A lone proline, set in a short helical turn between two strands and flanked by a longer helix, marks this site on the target, a cation transport ATPase from Alphaproteobacteria.

Target sequence: MSTTENLWRFARQTRIAHHIPGRVRLKLDGQAEGAAAEVRNFIDAASRAAGIRSINVNPLARSCVVEYDPAQIAPSAWQDIVDGTRSPHAERLLQALAGT

Starting nanobody: QVQLVETGGGLVQPGGSLRLSCTASGFTISEYFMNWVRQAPGKGLEWLSLIYGVRPVKSYADSVKGRFTISRDNAKNTLYLQMNSLQPDDTAVYFCARLPSSNVFLIFPGLAHWGQGTQVTVSS

Predicted complex (target, then binder):
């Protein structure tokens, strides 16, 4: 399974708990089966991605806060990836995450 | 083979500082989510902080944000926790812990490897 498809699979298991342009809290929903590798992949990818400034992970709350540059990452891209909507903004965000 | 050893605990007055160390063997700490966790007397485990990856990614519980700093020295395979502005409520046994490489969220019983702990006592 490609890095991009792994990221889409992770996104289907998350929701946005809070979002303003530049700062989004993502929460892993329910008992996400098989999510551990996807969570690690996302955190690793996001820590390297252009436009992402920081990640604060809370393993007890099963959540993370991502601070990002809204000029580089459209705020709507976050909602699109958690909804599974493959918009141009969402694809660009996932390509930035997949960029090693 | 995997071993974690905490040191640096002790008695300190309120407002004081301590630096905890966790020396790891049998694995490379930068490849895992490394955590600090504490257990106060009669209480459950409280997650405090983690560090991961090359940059690295660092995260903190709200209760310690701004007072505690996680760091590591990859050449010494050693994890650190700098604790400042200590208060009596910080009294606990402090553990470093490695999460499995495939799981970020298995806190209970998911801490597969951790040390014996080091006692920190904050008291006048």
């Amino acid at each position: 399974m490609s890095t991009t498809e792994n990221l889409w699979r992770f996104a289907r298991q998350t929701r946005i708990a809070h979002h303003i342009p530049g700062r989004v809290r993502l929460k892993l929903d329910g008992q996400a089966e098989g999510a551990a590798a996807e969570v690690r992949n996302f955190i690793d990818a996001a820590s390297r991605a252009a436009g992402i400034r920081s990640i604060n992970v809370n393993p007890l709350a099963r959540s993370c806060v991502v601070e990002y540059d809204p000029a580089q990452i459209a705020p709507s891209a976050w909602q699109d990836i958690v909804d599974g909507t493959r918009s141009p903004h969402a694809e660009r965000l996932l390509q930035a995450l997949a960029g090693t | 083979q995997v071993q974690l050893v905490e040191t640096g605990g002790g008695l300190v007055q309120p407002g004081g500082s301590l630096r905890l160390s966790c020396t790891a063997s049998g694995f490379t700490i930068s490849e895992y989510f490394m955590n600090w966790v504490r257990q106060a007397p009669g209480k459950g485990l409280e997650w405090l902080s983690l560090i991961y990856g090359v940059r690295p990614v660092k995260s903190y519980a709200d209760s310690v944000k701004g007072r505690f700093t996680i760091s590591r020295d990859n050449a010494k395979n050693t994890l650190y926790l700098q604790m400042n502005s200590l208060q009596p409520d910080d009294t606990a046994v402090y553990f470093c812990a490695r999460l499995p490489s495939s799981n970020v969220f298995l806190i209970f019983p998911g801490l597969a490897h951790w040390g014996q702990g080091t006692q920190v006592t904050v008291s006048s």

Each variant was compared with the template, the best design up to that point. All structures and effects described here came from models, and none was checked in the laboratory. Numbering is sequential along each chain, not by an antibody scheme, and residues belong to the nanobody unless assigned to the target.

## Variant 1: positions 55 and 106

Arg55→Lys in CDR2 and Leu106→Ala in CDR3 were made in the starting design, which had no reliable pose from which to read contacts. The pair was predicted to be neutral, and the template was kept. The variant could not be placed either, so little was learned about these positions.

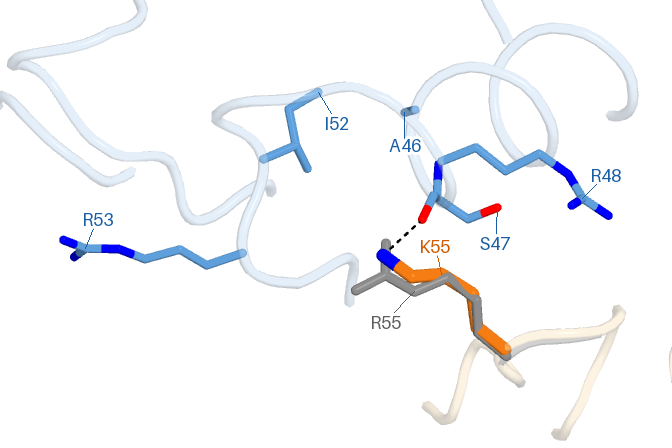
Arg55→Lys near target Ser47, Arg48 and Arg53, with the old side chain gray, the new one orange and target residues blue. Throughout, dashed lines are the polar contacts of just the one model drawn; only those that persist from model to model count as bonds in the text.

## Variant 2: position 102

Ser102→Gly removed a small CDR3 side chain whose contacts were likewise unknown. This variant was a far better predicted binder and became the template. The nanobody now adopted a defined pose, with Gly102 grazing Ala36, Val39 and Arg40 of the target helix. Glycine probably allowed a close approach to the helix, or a backbone turn that other residues disfavor.

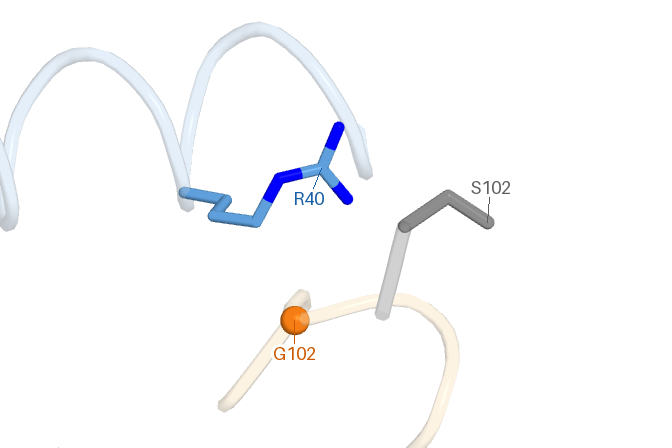
Ser102→Gly beside target Arg40, with the old binder overlaid on the new pose.

## Variant 3: positions 33 and 59

Phe33→Asn replaced a CDR1 ring resting on target Ile43. Ser59→Asp altered a CDR2 residue hydrogen-bonded to target Asn56 and the backbone of target Val57. Together they were computed to be strongly unfavorable. No reliable pose remained, perhaps because Ile43 lost its hydrophobic cover or because a carboxylate suited the strand edge poorly.

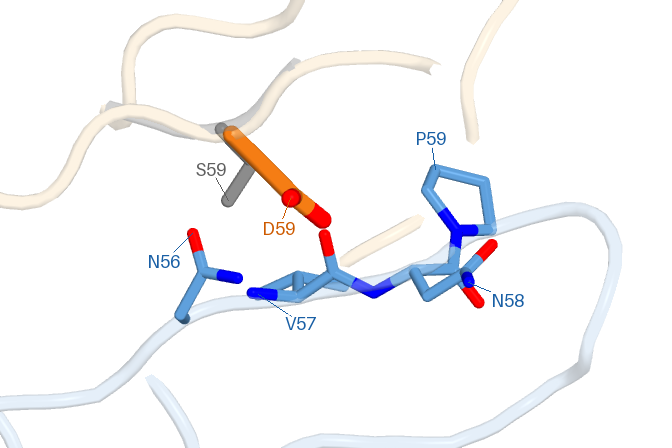
Ser59→Asp overlaid on the template pose, beside target Asn56 and Val57.

## Variant 4: positions 54 and 103

Val54→Ile enlarged a CDR2 residue with no persistent target contact. Asn103→Ser shortened a CDR3 residue that lay against target Ala36 and hydrogen-bonded to the backbone of target Ala32. The combination was expected to reduce affinity. Ser103 kept neither contact, plausibly for lack of reach. Packing also shifted elsewhere: Trp47 gained target Asn58 and Leu60, while Val104 and Phe105 left target Val57.

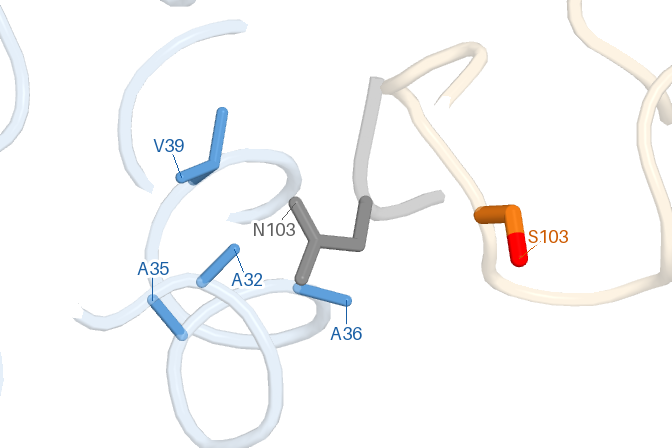
Asn103→Ser near target Ala32 and Ala36.

## Variant 5: positions 55 and 102

Arg55→Gly removed a side chain that lay along target Ser47 and Arg48 and hydrogen-bonded to the Ser47 backbone, while Gly102→Ser restored serine beside the target helix. These substitutions were predicted to impair binding severely, and the pose became uncertain. Given variant 2, serine alone could have explained this.

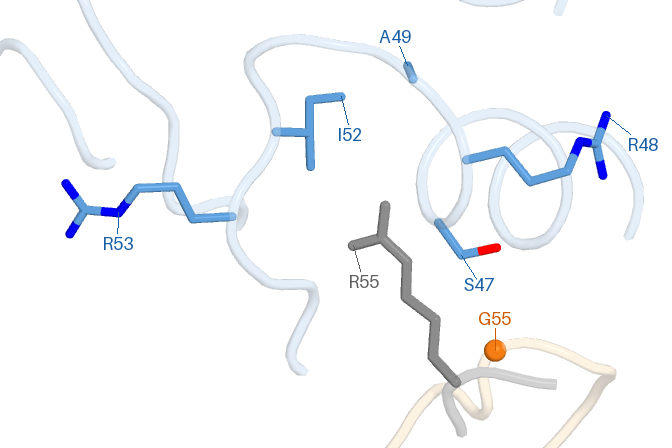
Arg55→Gly near target Ser47 and Arg48.

## Variant 6: positions 99 and 107

In CDR3, Leu99→Asn changed a residue without lasting target contact, and Ile107→Pro changed one that leaned on the site's proline, target Pro59. The result was a much poorer predicted binder that could not be placed reliably. The new proline may have distorted the loop, or Leu99 may have supported it from within.

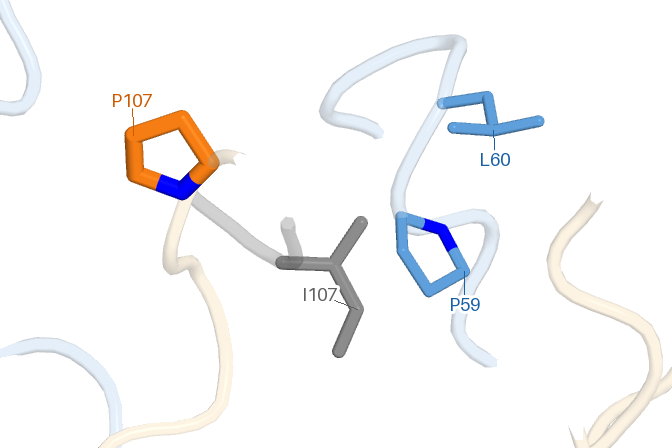
Ile107→Pro overlaid on the template pose, beside target Pro59 and Leu60.

## Variant 7: positions 55 and 106

Arg55→Glu reversed the charge next to target Ser47 and Arg48, and Leu106→Asp replaced a leucine touching target Glu33. The pair was predicted to be highly deleterious, leaving no dependable pose. A glutamate side chain cannot donate arginine's hydrogen bond to the target backbone, and Glu33 could have repelled the aspartate.

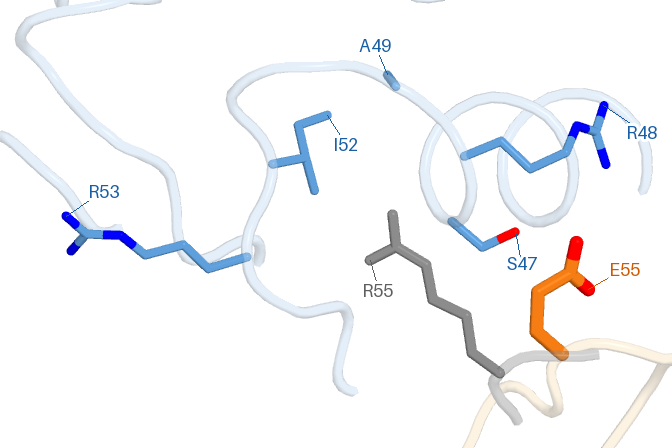
Arg55→Glu near target Ser47, Arg48 and Arg53.

## Variant 8: positions 59 and 108

Ser59→Thr added a methyl group beside target Asn56 and Val57, while Phe108→Pro removed a CDR3 ring from target Leu60. This was expected to reduce affinity sharply. Without a trustworthy pose, crowding at the strand could not be distinguished from loss of the ring or a kink in CDR3.

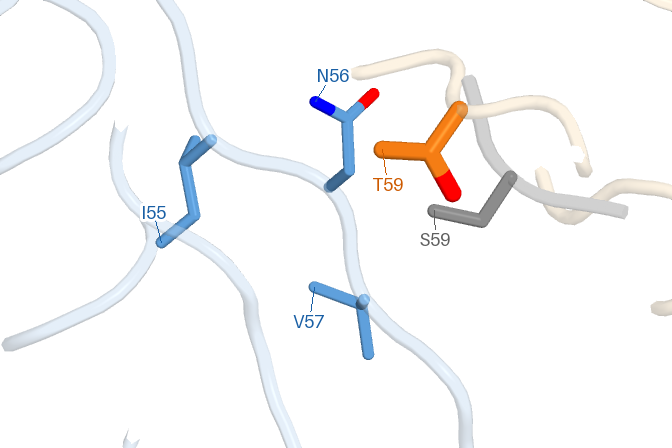
Ser59→Thr beside target Ile55, Asn56 and Val57.

## Variant 9: positions 100 and 107

Pro100→Asp changed a CDR3 residue that had no stable target contact, and Ile107→Leu reshaped the side chain on target Pro59. The substitutions were computed to be favorable, and both were carried forward. Asp100 still had no stable contact, whereas Leu107 stayed on Pro59. Leu50 now joined it there, and framework Trp47 reached target Leu60. Either leucine's shape or a freer backbone at position 100 may have seated this hydrophobic cluster better.

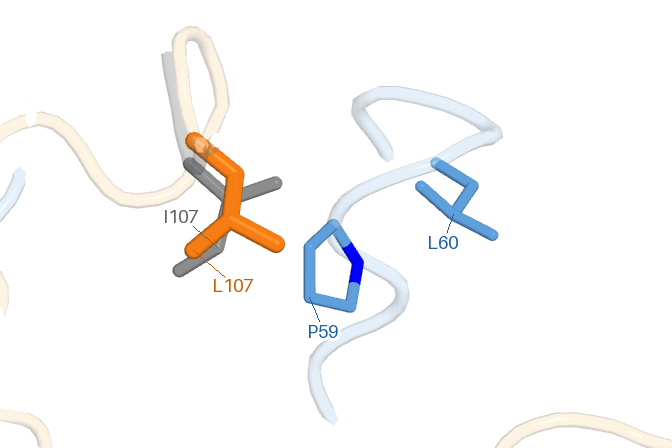
Ile107→Leu beside target Pro59 and Leu60.

## Variant 10: positions 102 and 103

Gly102→Ser and Asn103→Ser altered the glycine skimming the target helix and the asparagine lying against target Ala36. They were predicted to impair binding greatly. Both serines only brushed the helix. Val104 moved from target Val57 and Pro59 to target Ala36 and Val39, and Phe105 lost target Ser63, suggesting that the loop had slipped away from the strands.

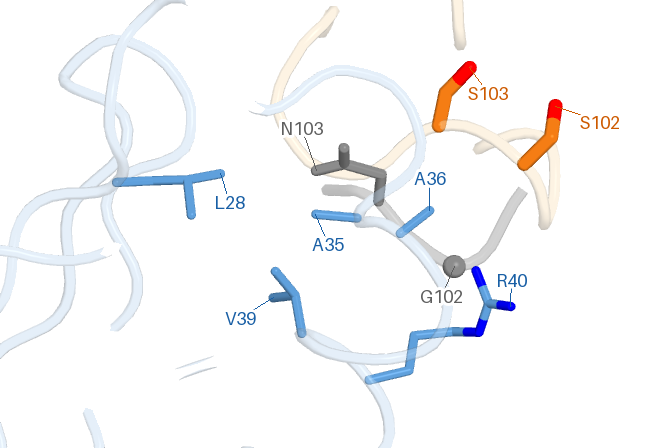
Gly102→Ser and Asn103→Ser near target Ala36, Val39 and Arg40.

## Variant 11: positions 57 and 112

Val57→Ile extended a CDR2 residue that only just reached target Ile43, Ser47, Ile55 and Val57. Ala112→Gly trimmed a CDR3 residue with no sustained contact. Predicted to be beneficial, the pair entered the template. Ile57 settled against target Ile55, and Arg55 gained a hydrogen bond to the backbone of target Arg53. The extra carbon plausibly filled a gap, although Gly112, still without a contact, could have contributed indirectly.

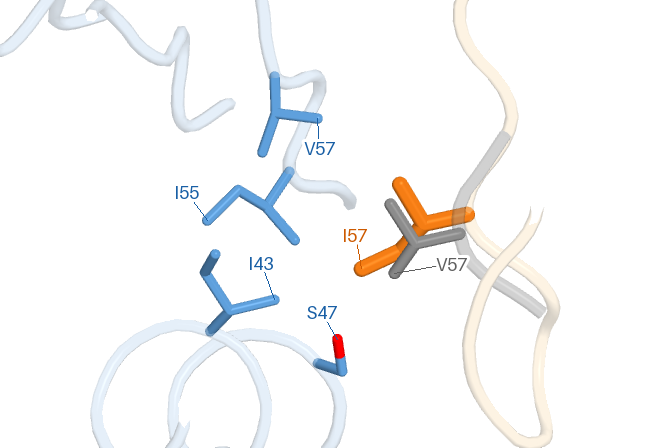
Val57→Ile among target Ile43, Ser47, Ile55 and Val57.

## Variant 12: positions 101 and 103

Ser101→Ile added bulk where serine lightly touched target Ala36, and Asn103→Gly removed the side chain engaging target Ala32 and Ala36. The effect was computed to be very unfavorable, and no clear pose emerged. Crowding at the helix and loss of the hydrogen bond to Ala32 were both plausible causes.

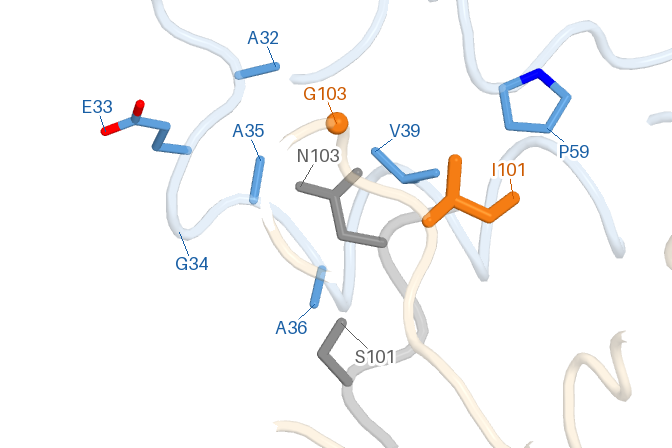
Ser101→Ile and Asn103→Gly overlaid on the template pose, near target Ala32 and Ala36.

## Variant 13: position 106

Leu106→Val shortened the side chain resting on target Glu33. It was predicted to be about neutral and was not retained. Valine made the same contact, so this target loop apparently did not require leucine's full length.

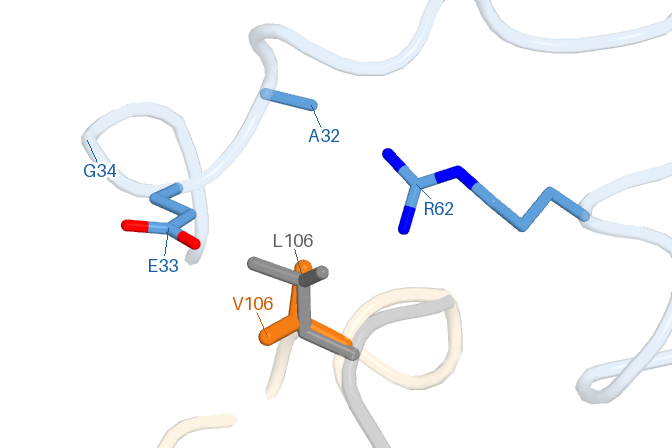
Leu106→Val near target Glu33 and Arg62.

## Variant 14: positions 101 and 102

Ser101→Tyr and Gly102→Glu enlarged two residues that had glancing contact with the helix around target Ala36. This variant was a far poorer predicted binder, with no credible pose. Any attraction between glutamate and target Arg40 was probably outweighed by lack of room.

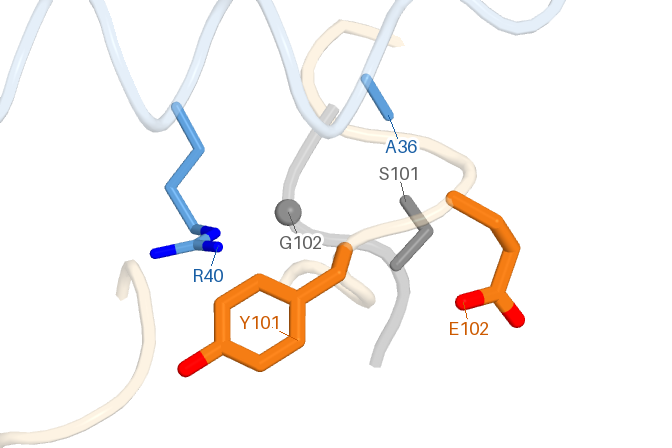
Ser101→Tyr and Gly102→Glu beside target Ala36 and Arg40.

## Variant 15: positions 102 and 107

Gly102→Ser, next to the target helix, was paired with Leu107→Pro, at the contact with target Pro59. The two were expected to reduce affinity substantially. Ser102 pressed on target Ala36 and Arg40, and Pro107 still met Pro59, but Val104 no longer did. New hydrogen bonds, including one from Tyr52 to target Arg40, apparently could not compensate for a displaced CDR3.

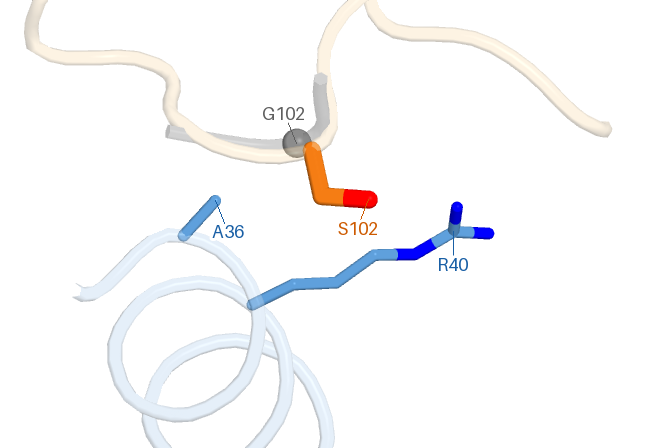
Gly102→Ser beside target Ala36 and Arg40.

## Variant 16: position 102

Gly102→Ala added just a methyl group where glycine skirted target Ala36, Val39 and Arg40. The substitution was predicted to be deleterious. Ala102 sat more firmly against Ala36 and Arg40, yet Val104 again lost target Pro59. Even this small side chain seemed to lever the loop out of position.

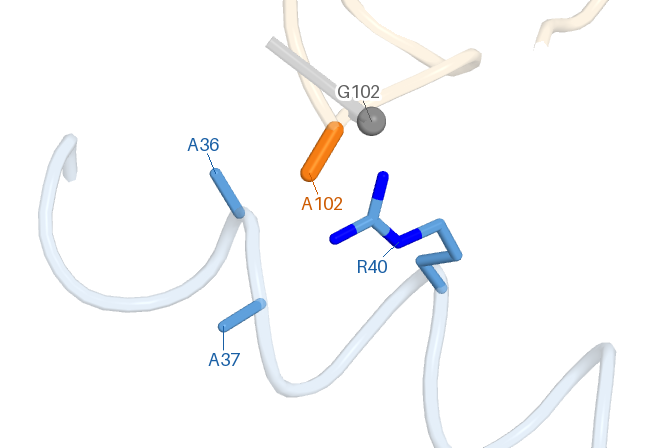
Gly102→Ala beside target Ala36, Ala37 and Arg40.

## Variant 17: positions 102 and 103

Gly102→Ser and Asn103→Ser recurred on the newer template, where Gly102 bordered the target helix and Asn103 engaged target Ala32 and Ala36. As in variant 10, they were computed to be strongly unfavorable. This time the pose was unresolved, possibly reflecting both crowding and a lost hydrogen bond.

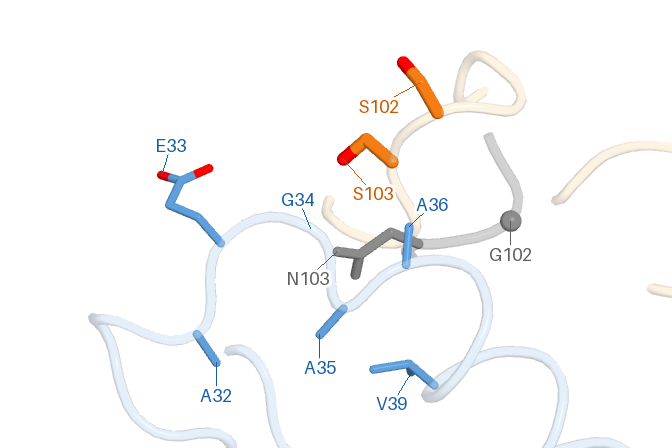
Gly102→Ser and Asn103→Ser near target Ala32, Ala36 and Val39.

## The design and its interface

Variant 11 ranked highest and was a far better predicted binder than the start, with a confidently modelled interface. It carried Val57→Ile, Pro100→Asp, Ser102→Gly, Ile107→Leu and Ala112→Gly.

Final sequence: QVQLVETGGGLVQPGGSLRLSCTASGFTISEYFMNWVRQAPGKGLEWLSLIYGVRPIKSYADSVKGRFTISRDNAKNTLYLQMNSLQPDDTAVYFCARLDSGNVFLLFPGLGHWGQGTQVTVSS

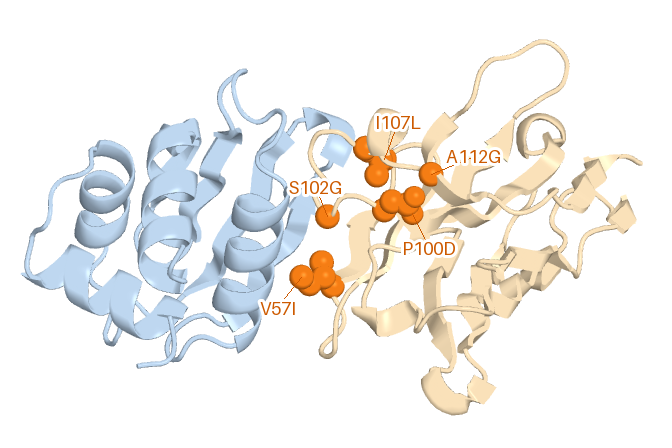
The final complex, with the target pale blue, the nanobody pale orange and side chains that differ from the start as orange spheres.

The predictions favored hydrophobic cover for target Pro59, supplied by Trp47, Leu50, Val104 and Leu107. They placed the ring of Phe105 among target Leu28, Val39, Val57, Arg62 and Ser63, with Phe33 on target Ile43 and Ile57 on target Ile55. Hydrogen bonds ran mostly to the target's backbone: from Arg55 to Ser47 and Arg53, from Ser59 to Val57, from Asn103 to Ala32, and from the Phe105 main chain to Arg62. Tyr52 added one to target Asp44.

The clearest preference was for glycine at 102, facing the target helix, while either leucine or valine served at 106. On the less certain evidence of paired substitutions, the predictions also favored keeping serine at 59 and asparagine at 103, and avoiding bulk at 101, acidic side chains at 55 and 106, and proline at 107 or 108.